Side-chain substitutions in a minibinder against the rice SWI3C SWIRM domain

The target is the SWIRM domain of the SWI/SNF complex subunit SWI3C homolog from Oryza sativa subsp. japonica.

Target sequence: HVVPKHSDWFSPGIVHRLERQVVPQFFSGKSPGNTPEKYMLLRNKVIAKYLENPSKRLAFAECQGLVANTAELYDLSRIVRFLDTWGIINYLASGSVHRG

Starting minibinder, 68 residues: SVRMLYRMVSLMVKDTPLEEVDEDMEDVVDDIFDDYVLTYAPGNEKEKRLVRKLKEKAKKKVREKLAQ

This is the structural model for those sequences.
């Protein structure tokens, strides 16, 4: 899994302190069913889906099936955006003219 | 297609629990549609207008949900 140099802090086995801001309710202890462990599992599902074909850009619209409940789509959108912004996904993917 | 994206975003707004909807959701909707533009680079003015129209419709749905 190739990531940009500025994202080499990332590890699929841990939740880095920077990630707590992505979906803060998972880290507050006040939202039943929203835990750091659930966040890590959903994040890693997105990464695994991207890695099935890393030459192709993975968009949020393609990730709908990763959540069983449409009530989770907002959390999913924030996770996909975060991963894309840091190049944890889509770093080597073909994309729009704005990629470079 | 941007119409398919709009349907998914509409489901997101509809089905997100009200207590989890916050003031950032409009900005997230902006970012979702802006990412579509960056990814697919629509080339003609008609498609660009449709993207802008559907983005504003989705943001209006966010405001309407917050007004409940």
């Amino acid at each position: 899994h190739v990531v940009p140099k500025h994202s080499d802090w990332f590890s699929p086995g841990i939740v880095h302190r920077l990630e707590r801001q992505v979906v803060p309710q998972f880290f507050s202890g006040k939202s039943p069913g929203n835990t750091p462990e659930k966040y890590m599992l959903l994040r890693n599902k997105v990464i695994a889906k991207y890695l099935e074909n890393p030459s192709k850009r993975l968009a949020f619209a393609e990730c709908q099936g990763l959540v069983a409940n449409t009530a989770e789509l907002y959390d999913l959108s924030r996770i996909v955006r975060f991963l894309d912004t840091w190049g944890i996904i889509n770093y080597l993917a073909s994309g729009s003219v704005h990629r470079g | 297609s941007v119409r398919m994206l709009y349907r998914m975003v509409s489901l997101m707004v509809k089905d997100t629990p009200l207590e989890e909807v916050d003031e950032d959701m409009e900005d997230v909707v902006d970012d979702i549609f802006d990412d579509y533009v960056l990814t697919y680079a629509p080339g003609n003015e008609k498609e660009k207008r449709l993207v802008r129209k559907l983005k504003e419709k989705a943001k209006k749905k966010v405001r309407e949900k917050l007004a409940q």

Nothing here has been assayed; all structures and effects on binding are a model's predictions.

The first mutant introduces Glu20→Asp and Thr39→Ser into the starting binder, which serves as the template until something improves on it. Loop residue Glu20 lies near the like charge of target Asp75, while Thr39, in helix 2, rests against target Arg57 and hydrogen bonds to it. The pair yields a binder predicted to grip the target about as firmly as the template. It docks differently, with Asp20 against target Pro24 and Ser39 lacking a steady partner, so the tie says little about the original site. Neither substitution is kept.

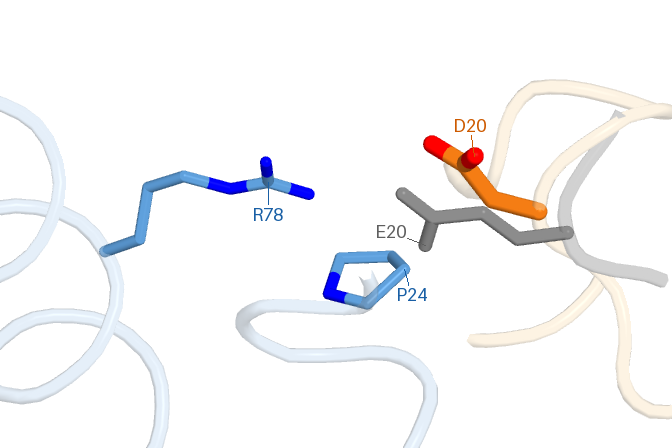
Glu20→Asp near target Pro24 and Arg78, with the template laid onto the mutant's pose, the old side chain gray, the new one orange and target residues blue. Throughout, dashed lines are the polar contacts of just the one model drawn; the text counts only contacts that most of the models share.

The second mutant combines Glu20→Met, near target Asp75, with Met25→His. Met25, in helix 2, lies against target Tyr74 and makes a backbone hydrogen bond to it. In predicted binding, these substitutions make the binder far inferior to the template. No reliable pose emerges. Histidine may be a poor replacement for flexible methionine beside the aromatic ring, although either change could be responsible.

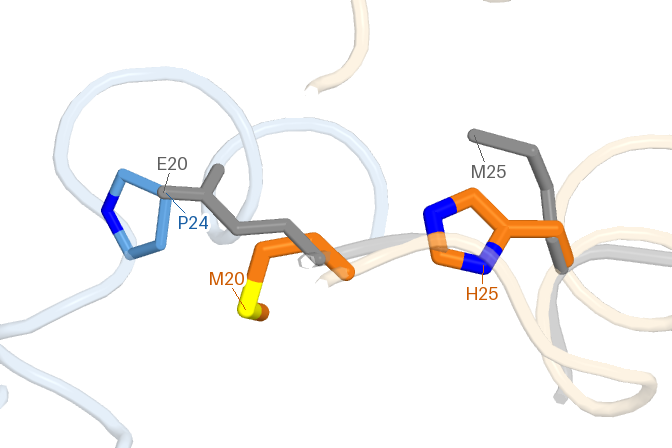
Glu20→Met and Met25→His in overlay, with target Pro24.

Next come Met12→Leu, Met25→Val, Asp31→Glu and Leu38→Val. Met12, in helix 1, contacts target Leu73 and shares target Tyr74 with Met25. In helix 2, Asp31 forms a salt bridge with target Arg81, and Leu38 meets target His98. Judged against the template, this mutant's modelled hold is probably looser. The binder shifts: Leu12 meets target Leu18, Gln21 and Val22, Val25 touches that same glutamine, Glu31 pairs with target Arg17, and Val38 has no lasting contact. Shortening both methionines may weaken the original fit around the tyrosine.

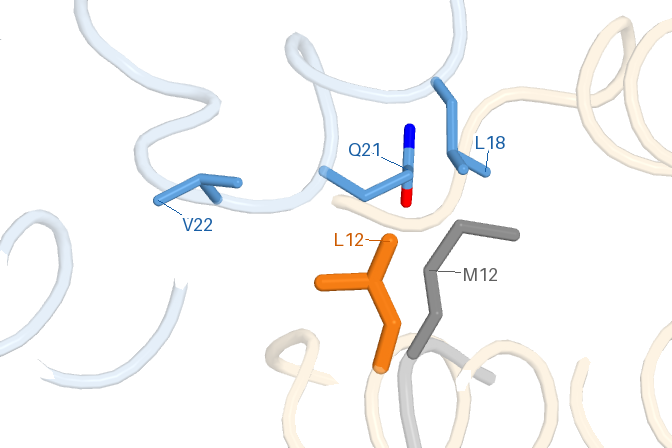
Met12→Leu in overlay, with target Leu18, Gln21 and Val22.

The fourth mutant carries Asp15→Asn, Ile32→Tyr, Asp35→Tyr and Leu38→Thr. Asp15, in helix 1, hydrogen bonds to target Thr70. Along helix 2, Ile32 touches target Phe60, Asp35 pairs with target Arg57 near the like charge of target Asp84, and Leu38 contacts target His98. If these substitutions are introduced, binding is expected to weaken greatly. The model finds no convincing arrangement, perhaps because bulky rings crowd the interface just as a salt bridge is removed.

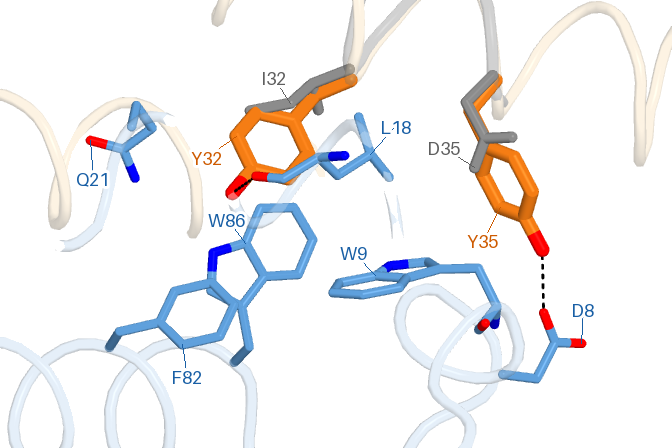
Asp35→Tyr and Ile32→Tyr in overlay, with target Trp9, Leu18, Phe82 and Trp86.

The fifth mutant pairs Met12→Gln with Pro17→Tyr. Met12 sits against target Leu73 and Tyr74, whereas loop residue Pro17 only grazes target Ala71. The resulting binder is computed to grip about as firmly as the template, which stays unchanged. In a different pose, Gln12 contacts target Gln21 and hydrogen bonds to target Trp86, and Tyr17 brushes target Pro24. The new polar contacts may offset the lost hydrophobic packing.

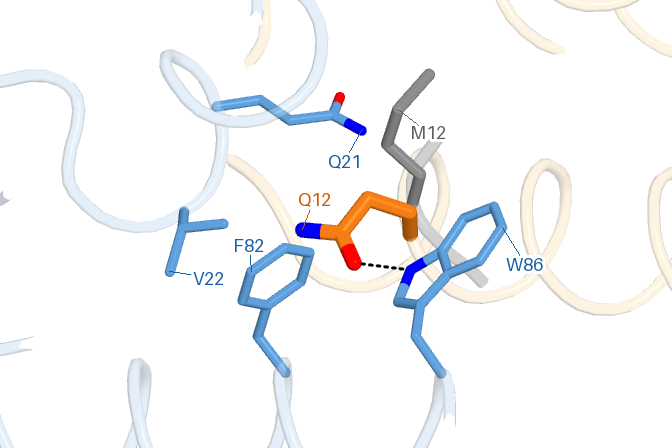
Met12→Gln in overlay, with target Gln21, Val22, Phe82 and Trp86.

Met12→Trp and Asp22→Tyr both alter partners of target Tyr74, which Met12 presses against and loop residue Asp22 hydrogen bonds to. In terms of predicted binding, the pair probably makes the binder inferior to the template. The pose changes, with both rings against target Gln21 and Trp12 also touching target Leu18 and hydrogen bonding to its backbone. The larger side chains may fit the original site poorly.

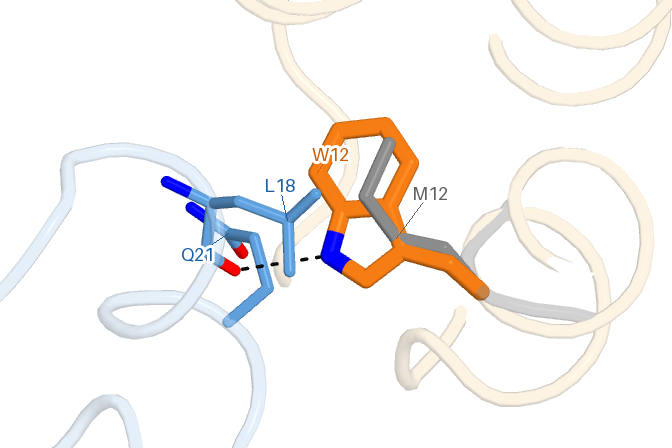
Met12→Trp in overlay, with target Leu18 and Gln21.

The seventh mutant contains Leu11→Asn, Asp15→Ser, Met25→Val and Thr39→Trp. Leu11, in helix 1, skims target Thr70 and Leu73, and the other three hydrogen bond to target Thr70, Tyr74 and Arg57, respectively. Compared with the template, its predicted hold is much looser. No dependable pose is found. Disturbing both helices together may remove too much support, but no single substitution can be blamed.

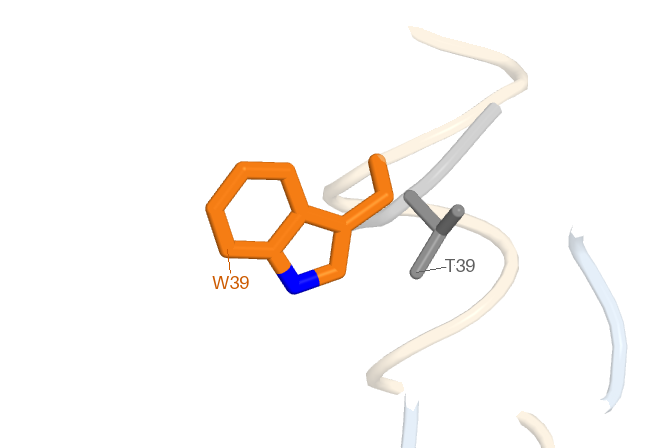
Thr39→Trp in overlay, with no target residue close enough to draw.

Asp15→Leu, made alone, replaces the residue that touches and hydrogen bonds to target Thr70. With this substitution, binding is predicted to fall far below that of the template. The binder can no longer be placed with confidence. Leucine's side chain cannot hydrogen bond, which suggests that a polar group is useful here.

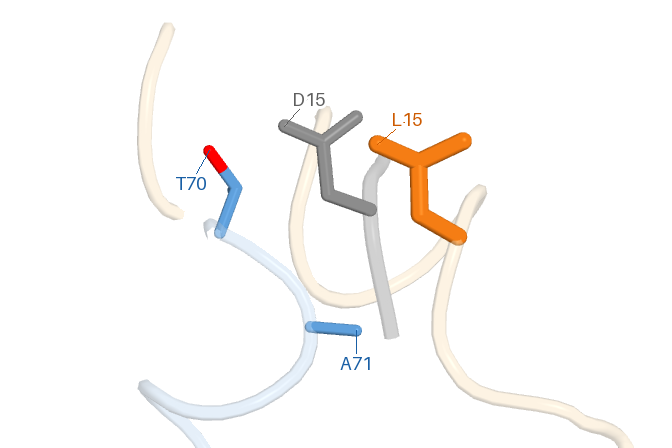
Asp15→Leu, with target Thr70 and Ala71.

Asp24→Leu changes a helix 2 residue that only brushes target Tyr74 and Arg78. It yields a binder predicted to grip more firmly than the template, and this mutant becomes the new template. Leu24 itself scarcely reaches target Tyr74, but binder Val28 gains contact with target Arg81. The benefit may be indirect: leucine favors a helical backbone more than aspartate does, and it removes a charge from a very acidic stretch of the binder.

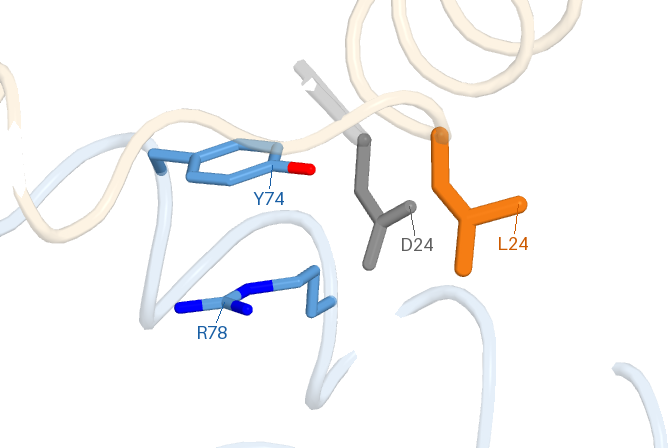
Asp24→Leu, with target Tyr74 and Arg78.

On the Leu24 template, Asp31→Phe replaces the salt-bridge partner of target Arg81. For binding the target, the model rates this mutant far inferior to the template. The binder takes another pose, with Phe31 against target His6. In this sequence, the charge pair may help to hold helix 2 in place.

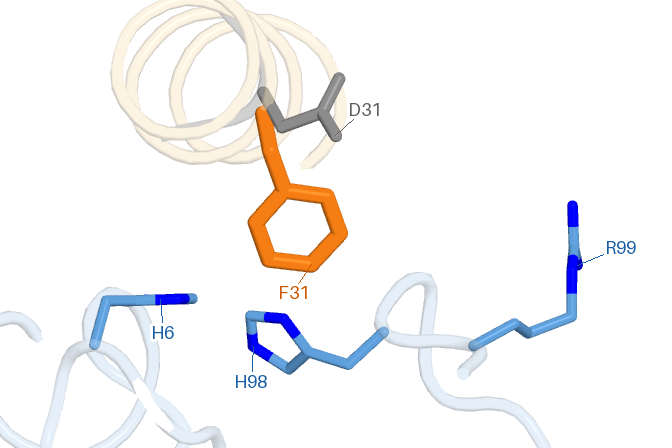
Asp31→Phe in overlay, with target His6, His98 and Arg99.

Asp22→Trp alters a loop residue that, in the current template, touches and hydrogen bonds to target Tyr74 and forms a salt bridge with target Arg78. Judged against the template, the mutant's computed hold is far looser. It has no well-defined pose. A small carboxylate seems suited to serving both neighbors, whereas a large neutral indole cannot supply the charge.

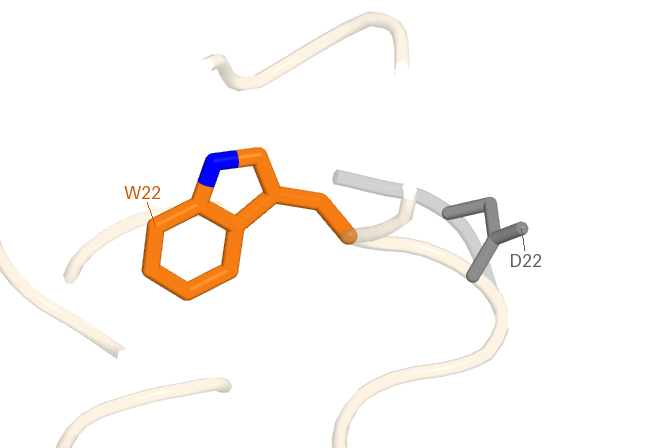
Asp22→Trp in overlay, with no target residue near enough to show.

The twelfth mutant joins Met8→Gln to Met12→Leu in helix 1. Met8 nestles against target Phe60, Ala61 and Gln64, and Met12 against target Leu73 and Tyr74. If both are introduced into the template, binding is expected to weaken sharply. The docking becomes uncertain. Burying a polar amide against a largely nonpolar patch is plausibly costly, though Leu12 may contribute.

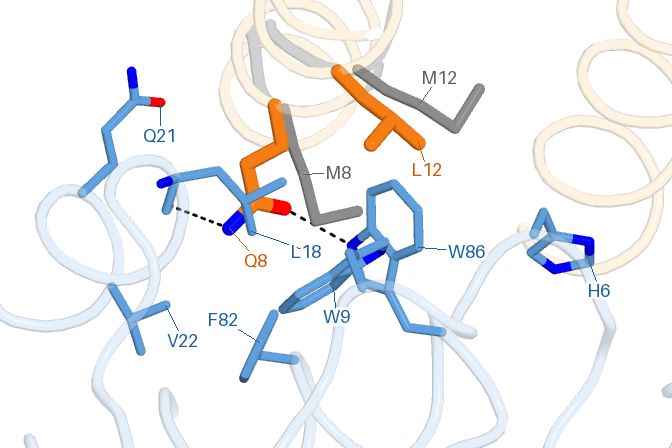
Met8→Gln and Met12→Leu in overlay, with target Trp9, Leu18, Val22 and Trp86.

Asp15→Leu and Asp31→Glu together change the partners of target Thr70 and Arg81. They give a binder predicted to grip far less firmly than the template. Glu31 preserves the salt bridge, while Leu15 touches target Thr70 without a hydrogen bond. Binder Leu38 gains contact with target His98, but binder Leu11, Asp22 and Val28 lose their packing against target Thr70, Tyr74 and Arg81, respectively. Given its earlier effect alone, Leu15 is the likelier cause.

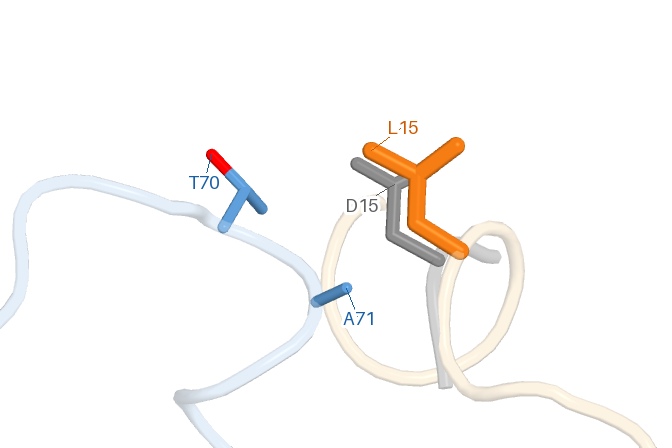
Asp15→Leu in the double mutant, with target Thr70 and Ala71.

The fourteenth mutant carries Met8→Thr, Leu11→Val, Met12→Ile and Glu20→His. The methionines cover the patches around target Phe60 and Tyr74, Leu11 now rests on target Thr70, and Glu20 touches target Gln25 near target Asp75. In modelled binding, the set leaves the binder far inferior to the template. No trustworthy pose results. Threonine, valine and isoleucine all branch at the beta carbon, which may both strain helix 1 and shorten its reach.

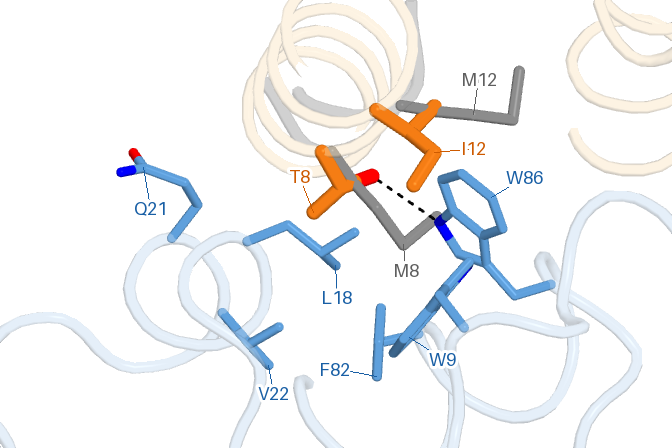
Met8→Thr and Met12→Ile in overlay, with target Trp9, Leu18, Phe82 and Trp86.

Met12→Gln is next combined with Thr16→Leu. Both original residues lean on target Tyr74, Thr16 from the loop, and Met12 also meets target Leu73. Relative to the template, the predicted hold is much looser. The model cannot settle on a placement. Losing the fit around the tyrosine is a possible reason, consistent with the move away from the original pose in the earlier Gln12 mutant.

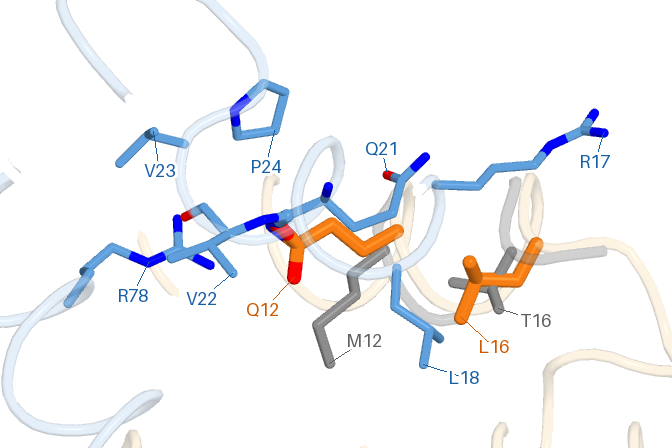
Met12→Gln and Thr16→Leu in overlay, with target Arg17, Leu18, Gln21 and Pro24.

The sixteenth mutant pairs Met8→Leu with Asp15→Tyr. Met8 contacts target Phe60, Ala61 and Gln64, and Asp15 hydrogen bonds to target Thr70. When these substitutions are introduced, binding is predicted to improve, and both pass into the template. Leu8 keeps methionine's partners and adds target Leu73. Tyr15 lies against target Thr70 without the hydrogen bond, and binder Leu11 draws back from that threonine. Fuller hydrophobic packing at position 8 may explain the gain, but neither change is tested alone. Evidently the hydrogen bond is dispensable in this setting.

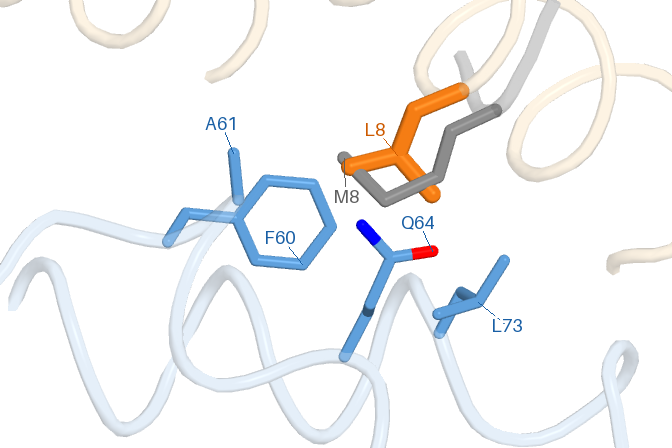
Met8→Leu, with target Phe60, Ala61, Gln64 and Leu73.

The seventeenth mutant contains Leu11→Gln, Tyr15→Asp, Glu20→Asp and Asp31→Phe. Leu11 grazes target Thr70 and Leu73, Tyr15 rests on target Thr70, Glu20 touches target Gln25 near target Asp75, and Asp31 pairs with target Arg81. Together they yield a binder expected to grip more firmly than the template, and all four are kept.

Gln11 now contacts target Thr70, and Asp15 restores the hydrogen bond to it. The shorter Asp20 only skims target Gln25 and Tyr74, perhaps easing charge repulsion. Phe31 lies across target Val80, Arg81 and Asp84. Elsewhere, binder Asp35 gains contact with target Ala59 and a hydrogen bond to the backbone of target Phe60, binder Val28 trades target Arg81 for Ser77, and binder Met12 loses a contact with target Phe60. Phe31 fared badly alone, so its ring may suit this surface only when other residues, possibly Leu8, secure the pose.

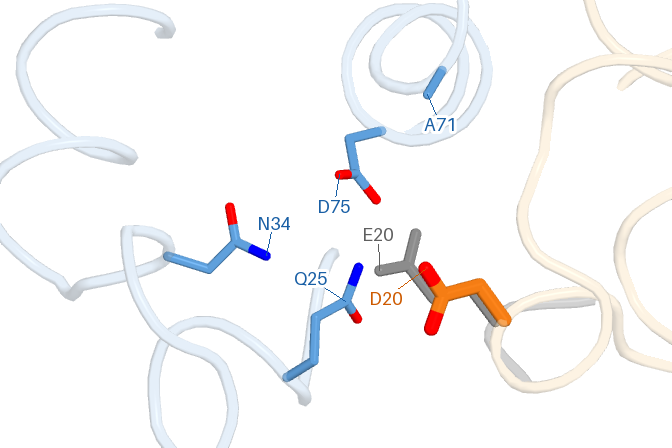
Glu20→Asp, with target Gln25, Asn34, Ala71 and Asp75.

This template then receives Met12→Trp, Asp15→Gln, Asp35→Gln and Leu38→Lys. Met12 meets target Leu73 and Tyr74, Asp15 bonds to target Thr70, and Asp35 and Leu38 engage target Arg57 by salt bridge and packing, respectively. In terms of computed binding, the mutant is far inferior to the template. No credible pose appears. Removing an acid and adding a lysine beside the arginine may turn attraction into repulsion, and tryptophan may add crowding.

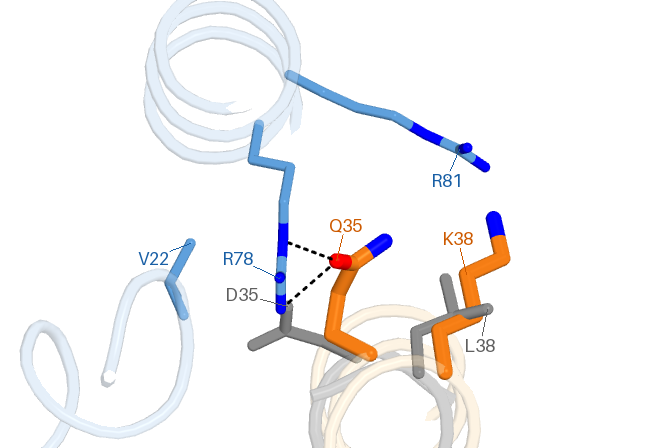
Asp35→Gln and Leu38→Lys in overlay, with target Val22, Arg78 and Arg81.

Met12→Pro and Val28→Leu alter residues that share target Tyr74, with Met12 also touching target Leu73 and Val28 touching target Ser77. Judged against the template, this mutant's predicted hold is far looser. Its position on the target is unresolved. Proline lacks the backbone amide hydrogen and probably disrupts helix 1, so little can be concluded about Leu28.

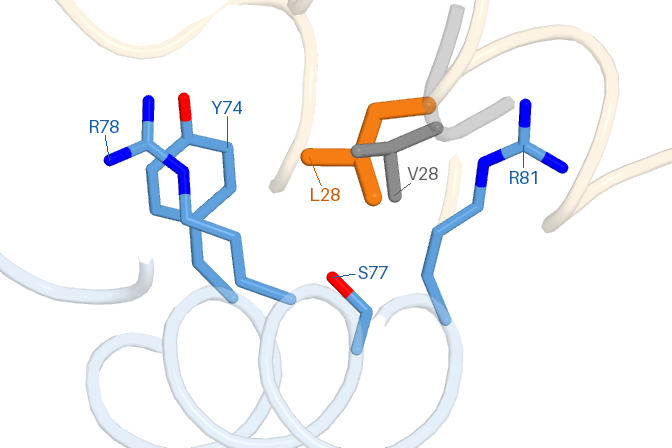
Val28→Leu, with target Tyr74, Ser77, Arg78 and Arg81.

The best design overall is the seventeenth mutant, predicted to bind far better than the starting binder. It carries Met8→Leu, Leu11→Gln, Glu20→Asp, Asp24→Leu and Asp31→Phe.

Final sequence: SVRMLYRLVSQMVKDTPLEDVDELMEDVVDFIFDDYVLTYAPGNEKEKRLVRKLKEKAKKKVREKLAQ

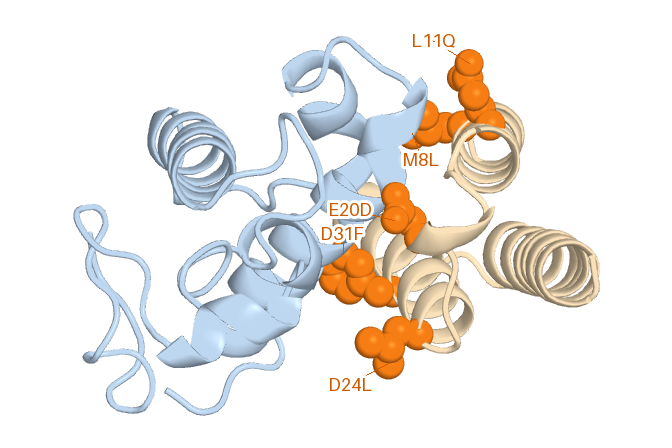
The whole final complex, with the target pale blue, the binder pale orange and side chains that differ from the start as orange spheres.

The predictions favor a binder that covers target Phe60, Leu73 and Tyr74 with medium-sized nonpolar side chains, supplied here by Leu8, Met12, Met25, Val28 and Ile32, with Thr16 alongside. Around these they favor matched polar partners: binder Gln11 and Asp15 at target Thr70, binder Asp22 at target Tyr74 and Arg78, and binder Asp35 and Thr39 at target Arg57. Binder Leu38 also rests on that arginine, and binder Tyr40 hydrogen bonds to target Glu62. Leucine is preferred to aspartate at binder position 24, the only gain traced to a single substitution. Position 31 depends on context, favoring aspartate in an earlier template but accepting phenylalanine in the final one.

The predictions disfavor leucine at binder position 15 and tryptophan at 22. Less certainly, because the evidence comes from combined substitutions, they also disfavor polar residues at 8, loss of the acid at 35, and replacement of Met12 or Met25, which never gives an improvement or a reliable version of the original pose.